Researcher: The target is the phosphocarrier protein HPr: MGVGSVERAITVAATAGLHARPAAEFVRLASAHPGAVEVRAEGRPPVDGASILGLMTLDVDRGETIVVAVDGPEAEALLDRLEAILDPG

The starting nanobody, numbered sequentially, is: EVQLVESGGGVVQPGGSLRLSCAASGSIFSIEFMAWYRQAPGKQRELVALIKRDGDSYSADSVKGRFTISRVNAKDTVYLQMNSLRPEDTALYYCYMFEYDEDGMGDYWGQGTLVTVSS

This is the structural model for those sequences.
């Protein structure tokens, strides 16, 4: 078995939500990760975090919470970067 | 500098059809995906439809079966065919295009084209 999965609930604070540039930045990071990245939103099927089509079809707006699950090395560090995209402060 | 030029908006009766188009001009590498968003008065902007370079696409549930997105890659152009229009489709419709370029990302928004559905 490889490194275990790490999950984090992230409330999306980016003005565009999980759309447009924030979604594209998320996909870029997730695509570069050697392990799986999965994104879930309440009431919707989970999607591949490396898929722009998947992410934008979740239709996640500002203020909603998603769960991001990351497999593989440095999962916490990736989650920190992904959260910074979605909640830039 | 990249500009998106939208056209095709207007006033139609309920049940009518419109075809929106949006073309990119300027220095483009390769548009990864194209999308249409809309914003009705007093509401947040929402995704209407999205299409990837390979033609794989998505339409929002509120427009599924009525709106069809398509693109012509050689022209960096995206279309939205809008059928069976309803008053709740009244909004400013925005074109969005995204590309990865040599140094990062390019994302582009159109100015919006108004669609009004009323009797």
């Amino acid at each position: 078995m490889g490194v275990g999965s790490v999950e984090r609930a992230i409330t999306v604070a980016a003005t565009a939500g999980l759309h447009a540039r924030p979604a594209a930045e998320f996909v870029r990071l997730a695509s570069a990760h050697p392990g799986a990245v999965e994104v879930r939103a309440e009431g919707r099927p989970p999607v591949d975090g490396a898929s722009i089509l998947g992410l934008m079809t979740l239709d996640v707006d500002r203020g909603e919470t998603i769960v991001v699950a990351v497999d593989g090395p440095e999962a916490e560090a990736l989650l920190d970067r992904l959260e910074a995209i979605l909640d830039p402060g | 500098e990249v500009q998106l030029v939208e056209s095709g908006g207007g006033v139609v009766q309920p049940g009518g059809s419109l075809r929106l188009s949006c073309a990119a001009s300027g220095s483009i590498f390769s548009i990864e995906f194209m999308a249409w968003y809309r914003q009705a008065p007093g509401k947040q902007r929402e995704l209407v439809a999205l299409i990837k370079r390979d033609g794989d696409s998505y339409s929002a549930d509120s427009v599924k079966g009525r709106f069809t997105i398509s693109r012509v890659n050689a022209k960096d152009t995206v279309y939205l065919q809008m059928n069976s229009l309803r008053p709740e489709d009244t909004a400013l419709y925005y074109c969005y295009m995204f590309e990865y370029d040599e140094d990062g990302m390019g994302d582009y928004w159109g100015q919006g084209t108004l669609v009004t559905v009323s009797s």

Modeller: All structures and binding effects here are computed, not measured.

Researcher: What happens to binding with nanobody substitutions D56N and Y96V? D56 in CDR2 grazes HPr's L53, while Y96 in CDR3 rests on HPr's A20 and hydrogen-bonds to R21's backbone.

Modeller: Predicted binding gets much weaker, with no reliable pose. Valine may be too short to cover A20, though D56N could contribute.

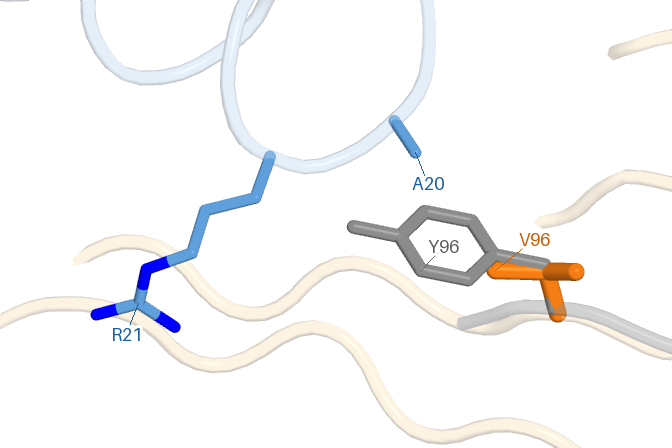
Y96V overlaid on the earlier pose near A20 and R21, with the old side chain gray, the new orange and target residues blue. These views use one predicted model apiece and draw its polar contacts as dashes; a bond that most other predictions lack is treated as absent in the text.

Researcher: Do Y58L and F98S improve recognition? Y58 in CDR2 lies against HPr's T57, and F98 in CDR3 against its A24.

Modeller: No, predicted recognition worsens sharply, and the placement is uncertain. Removing two rings probably costs too much packing surface.

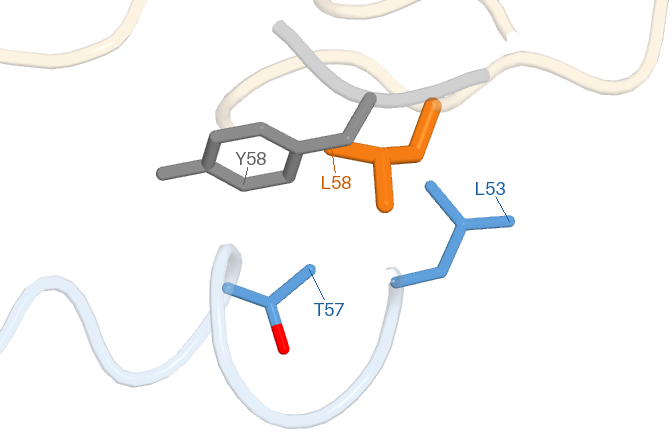
Y58L near HPr's L53 and T57.

Researcher: If the starting design acquires K52T and Y96M, which way would binding move? K52 in CDR2 leans on HPr's I52 and L53, and Y96 contacts A20 and R21.

Modeller: Upward, most likely, making this the best design so far. T52 only brushes its neighbours, and M96 keeps A20 but loses the hydrogen bond. The nanobody's F33 reaches A20, and its framework R45 hydrogen-bonds to HPr's H19 and A16 backbone. Flexible methionine may let the surfaces settle together, but either substitution could be responsible.

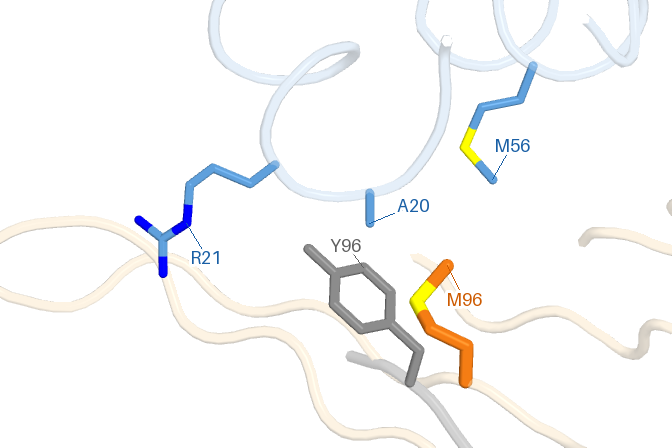
Y96M near HPr's A20, R21 and M56.

Researcher: Are Y58S and F98S a gain or a loss? Y58 meets HPr's T57, and F98 now covers its A20, R21 and A24.

Modeller: Seemingly a large loss, with no dependable pose. Two small polar serines probably leave too much surface uncovered.

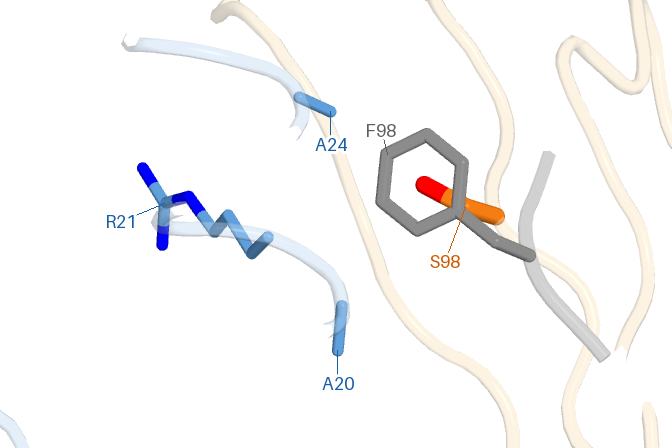
F98S near HPr's A20, R21 and A24.

Researcher: What happens with L50Q and Y58L? In CDR2, L50 sits on HPr's L53 and M56, and Y58 on its T57.

Modeller: Predicted binding drops steeply, and no convincing complex emerges. Polar glutamine likely suits this hydrophobic patch poorly, although Y58L also appeared in an earlier loss.

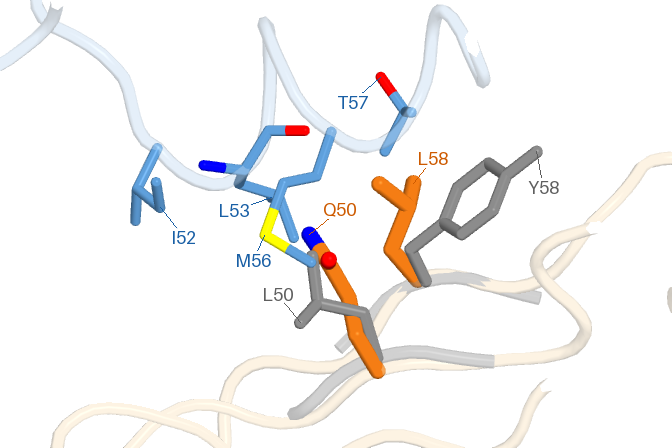
L50Q and Y58L overlaid on the earlier pose near HPr's I52, L53, M56 and T57.

Researcher: Do G106S and D107G in CDR3 improve recognition? G106 skims HPr's R21, while D107 forms a salt bridge with it and touches A20.

Modeller: No, computed recognition is far worse. S106 adds little, G107 makes no lasting contact, and the nanobody's M105 stops packing against R21. Losing the charge pair and shifting a glycine may unsettle the loop.

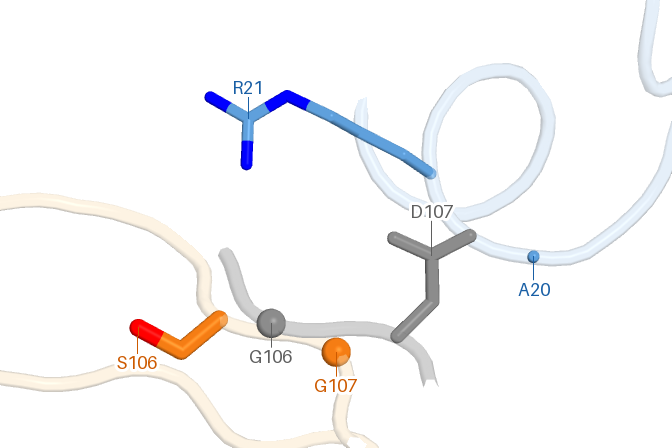
G106S and D107G near HPr's A20 and R21.

Researcher: Where would Y58R and M105N move binding? Y58 touches HPr's T57. M105 in CDR3 spans its R21, A24, E25 and R28, with a backbone hydrogen bond to R21.

Modeller: Upward, most likely, and both are carried forward. R58 reaches L53 as well as T57, and the nanobody's F33, L47 and T52 gain packing. N105 only grazes R21, so arginine's long side chain is the more plausible help, though it isn't isolated.

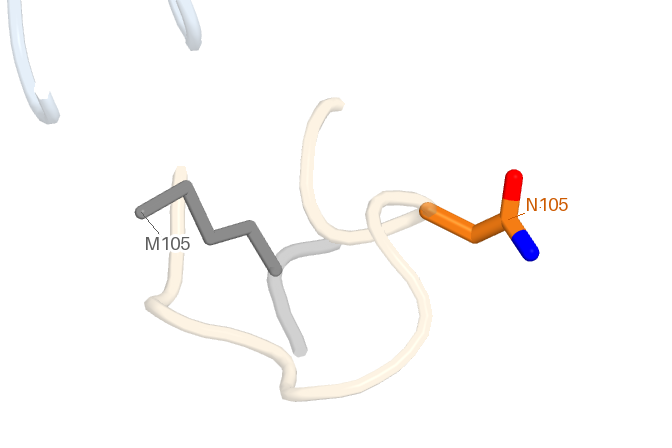
M105N, with the old binder overlaid on the new pose and no target residue near enough to draw.

Researcher: Are A35I and N105E a gain or a loss? A35 in CDR1 has only slight contact with HPr's M56, as N105 does with R21.

Modeller: Seemingly a heavy loss. I35 adds no real packing, and E105 makes a backbone hydrogen bond to R21. The framework's Y37 loses HPr's H19, and R45 loses A16. Bulkier isoleucine may disturb that face, or glutamate may repel HPr's E25.

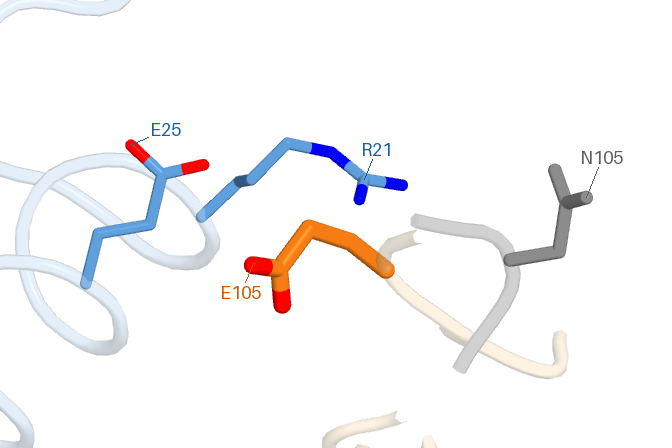
N105E near HPr's R21 and E25, with the old binder overlaid on the new pose.

Researcher: What happens with R58Y and F98L? R58 lies along HPr's L53 and T57, and F98 covers A20, R21 and A24.

Modeller: Predicted binding gets far weaker. Y58 loses L53 and L98 loses R21. Although the nanobody's D107 regains its salt bridge, F33 leaves A20 and A24, and L47 leaves M56. The lost packing apparently outweighs the charge pair.

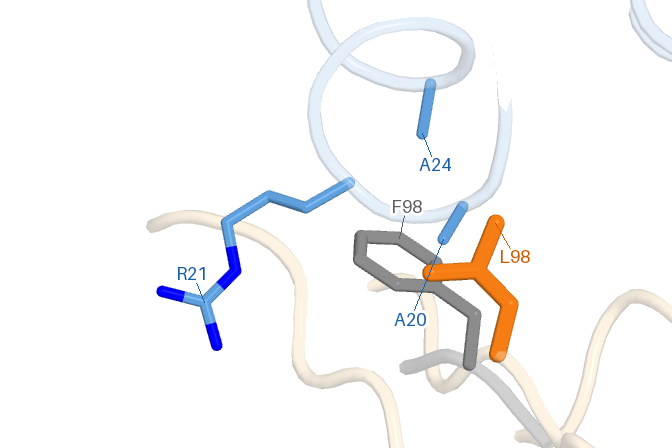
F98L near HPr's A20, R21 and A24.

Researcher: Do T52Y and R58L improve recognition? Both old residues touch HPr's L53, and R58 also meets T57.

Modeller: No, predicted recognition falls greatly, leaving no trustworthy pose. Tyrosine may crowd L53, and leucine lacks arginine's reach.

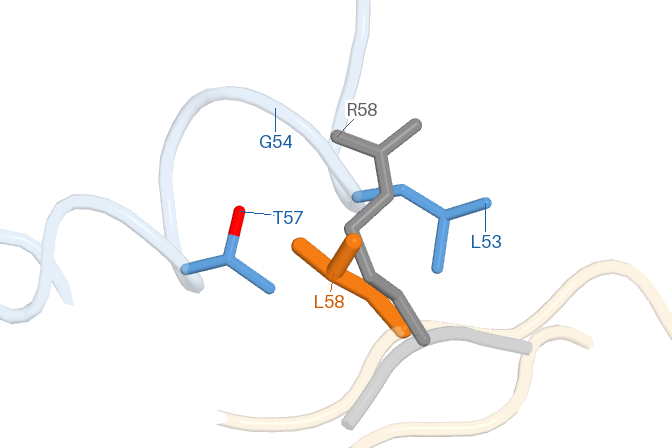
R58L overlaid on the earlier pose near HPr's L53, G54 and T57.

Researcher: Where would R58P and D107L move binding? R58 contacts HPr's L53 and T57, and D107 rests on its A20.

Modeller: Far downward, most likely, with the placement unresolved. Proline could distort the CDR2 strand, and leucine removes a negative charge near HPr's R21.

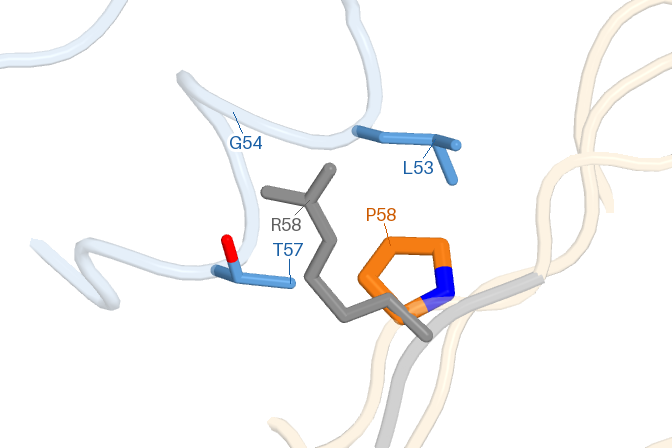
R58P overlaid on the earlier pose near HPr's L53, G54 and T57.

Researcher: Are R58E and D107W, replacing those same contacts, a gain or a loss?

Modeller: Seemingly a severe loss, again without a credible pose. Glutamate brings negative charge toward HPr's D59, and tryptophan may be too bulky beside A20.

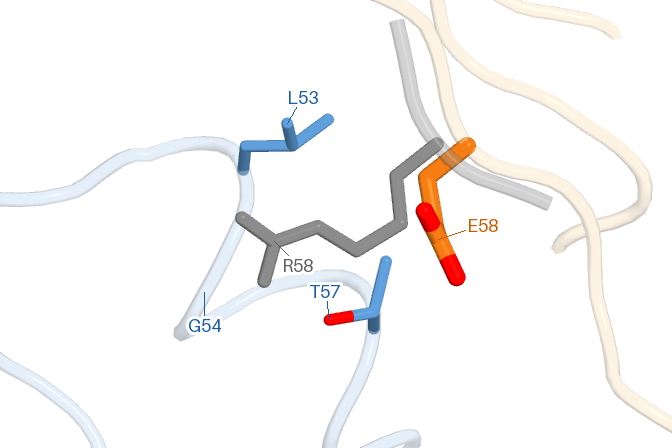
R58E near HPr's L53, G54 and T57.

Researcher: What happens with T52L and S57E in CDR2? T52 sits against HPr's L53, which S57 only brushes.

Modeller: Nothing really; predicted binding is roughly unchanged, so neither is kept. L52 adds contact with HPr's I52, while E57 stays peripheral. The extra packing may matter little, or the substitutions may offset each other.

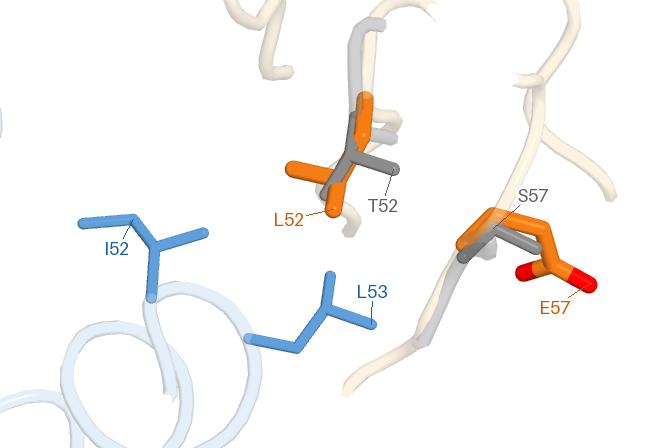
T52L and S57E near HPr's I52 and L53.

Researcher: Do Y100N and D107F improve recognition? Y100 in CDR3 touches HPr's A24 and R28 and hydrogen-bonds to A24's backbone. D107 meets A20.

Modeller: No, modelled recognition is much worse, and the pose is unreliable. Asparagine probably lacks tyrosine's reach, and phenylalanine gives up the charge near R21.

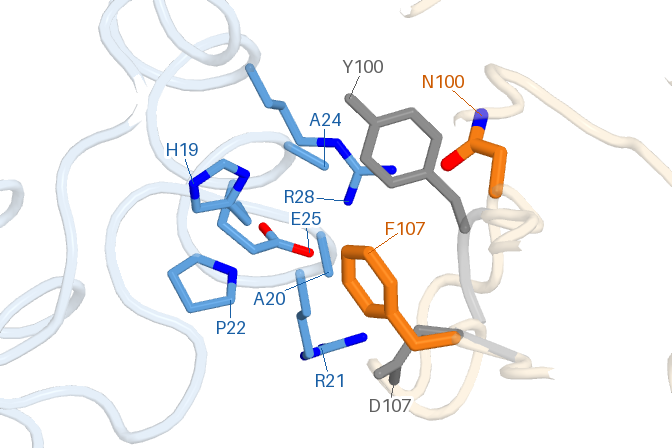
Y100N and D107F overlaid on the earlier pose near HPr's H19 to P22, A24, E25 and R28.

Researcher: Where would S57T and F98W move binding? S57 skims HPr's L53, and F98 covers A20, R21 and A24.

Modeller: Steeply downward, most likely, with no settled pose. S57T is a modest change, so the likelier cause is tryptophan overfilling the space against this helix.

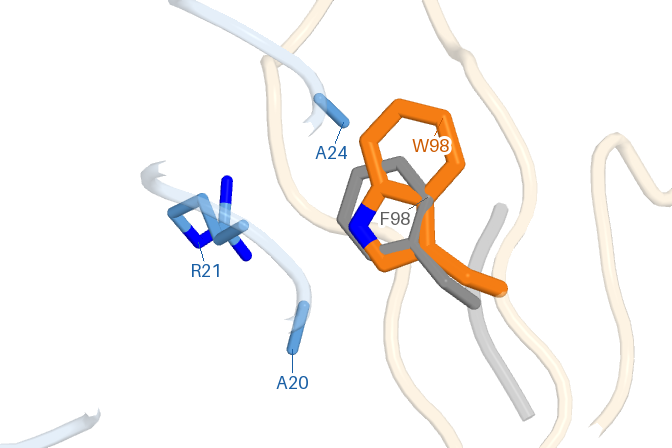
F98W near HPr's A20, R21 and A24.

Researcher: Are F98V and N105F a gain or a loss? F98 has those same HPr contacts, and N105 hardly reaches R21.

Modeller: Seemingly a gain, giving a new best design so far. V98 touches only A20, while F105 spreads across R21, A24, E25 and R28. The nanobody's D107 hydrogen-bonds to R21's backbone and W109 reaches A20, though Y100 leaves A24. The new ring may compensate for the smaller residue at 98, but neither substitution appears alone.

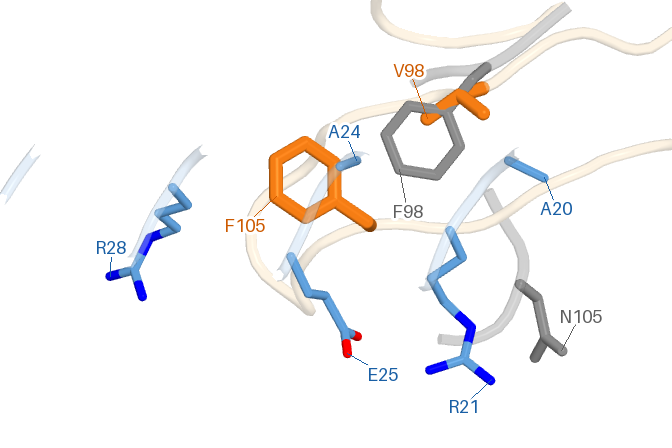
F98V and N105F near HPr's A20, R21, A24, E25 and R28.

Researcher: What happens with T52I and Y100W? T52 contacts HPr's L53, and Y100 now only grazes its R28.

Modeller: Predicted binding stays about level, so neither is kept. I52 still meets L53, and W100 lies against R28. Extra bulk at these edges seems to add little.

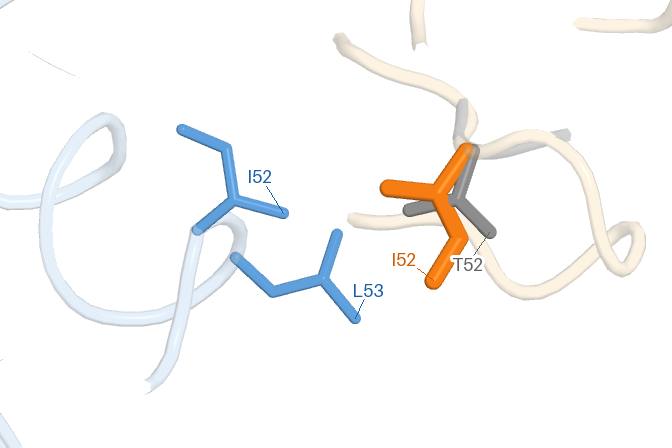
T52I near HPr's I52 and L53.

Researcher: Which design is best overall, and what does HPr want from a binder?

Modeller: The best carries K52T, Y58R, Y96M, F98V and M105F. It is predicted to bind far better than the start, with a confidently modelled interface: EVQLVESGGGVVQPGGSLRLSCAASGSIFSIEFMAWYRQAPGKQRELVALITRDGDSRSADSVKGRFTISRVNAKDTVYLQMNSLRPEDTALYYCMMVEYDEDGFGDYWGQGTLVTVSS

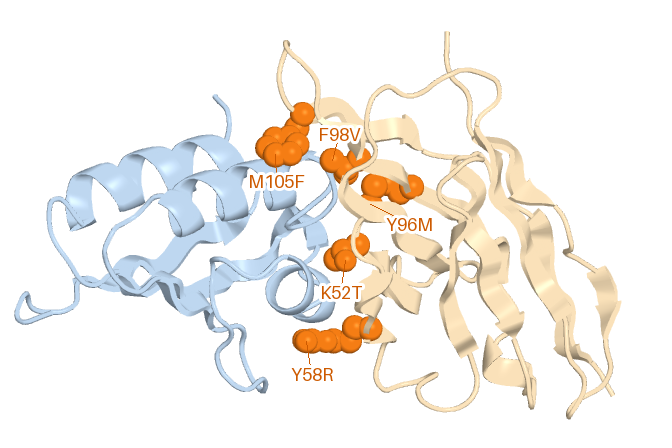
The final complex, with HPr pale blue, the nanobody pale orange and side chains differing from the start as orange spheres.

Modeller: The predictions favor hydrophobic cover around HPr's A20, from the nanobody's F33, M96, V98 and W109, with an aromatic F105 across R21, A24, E25 and R28. On HPr's other contacted helix, they favor nonpolar F33, L47 and L50 around M56, and a long arginine at 58 over L53 and T57. Position 52 appears to accept threonine, leucine or isoleucine.

Polar contacts complete the modelled interface. The nanobody's Y37 and R45 hydrogen-bond to HPr's H19, R45 pairs with D61, and D107 sits against R21.

Since every substitution came with a partner, individual effects are uncertain. Still, the predictions argue against replacing R58 or D107, making position 50 polar, putting serine or tryptophan at 98, or shrinking 98 without adding cover nearby.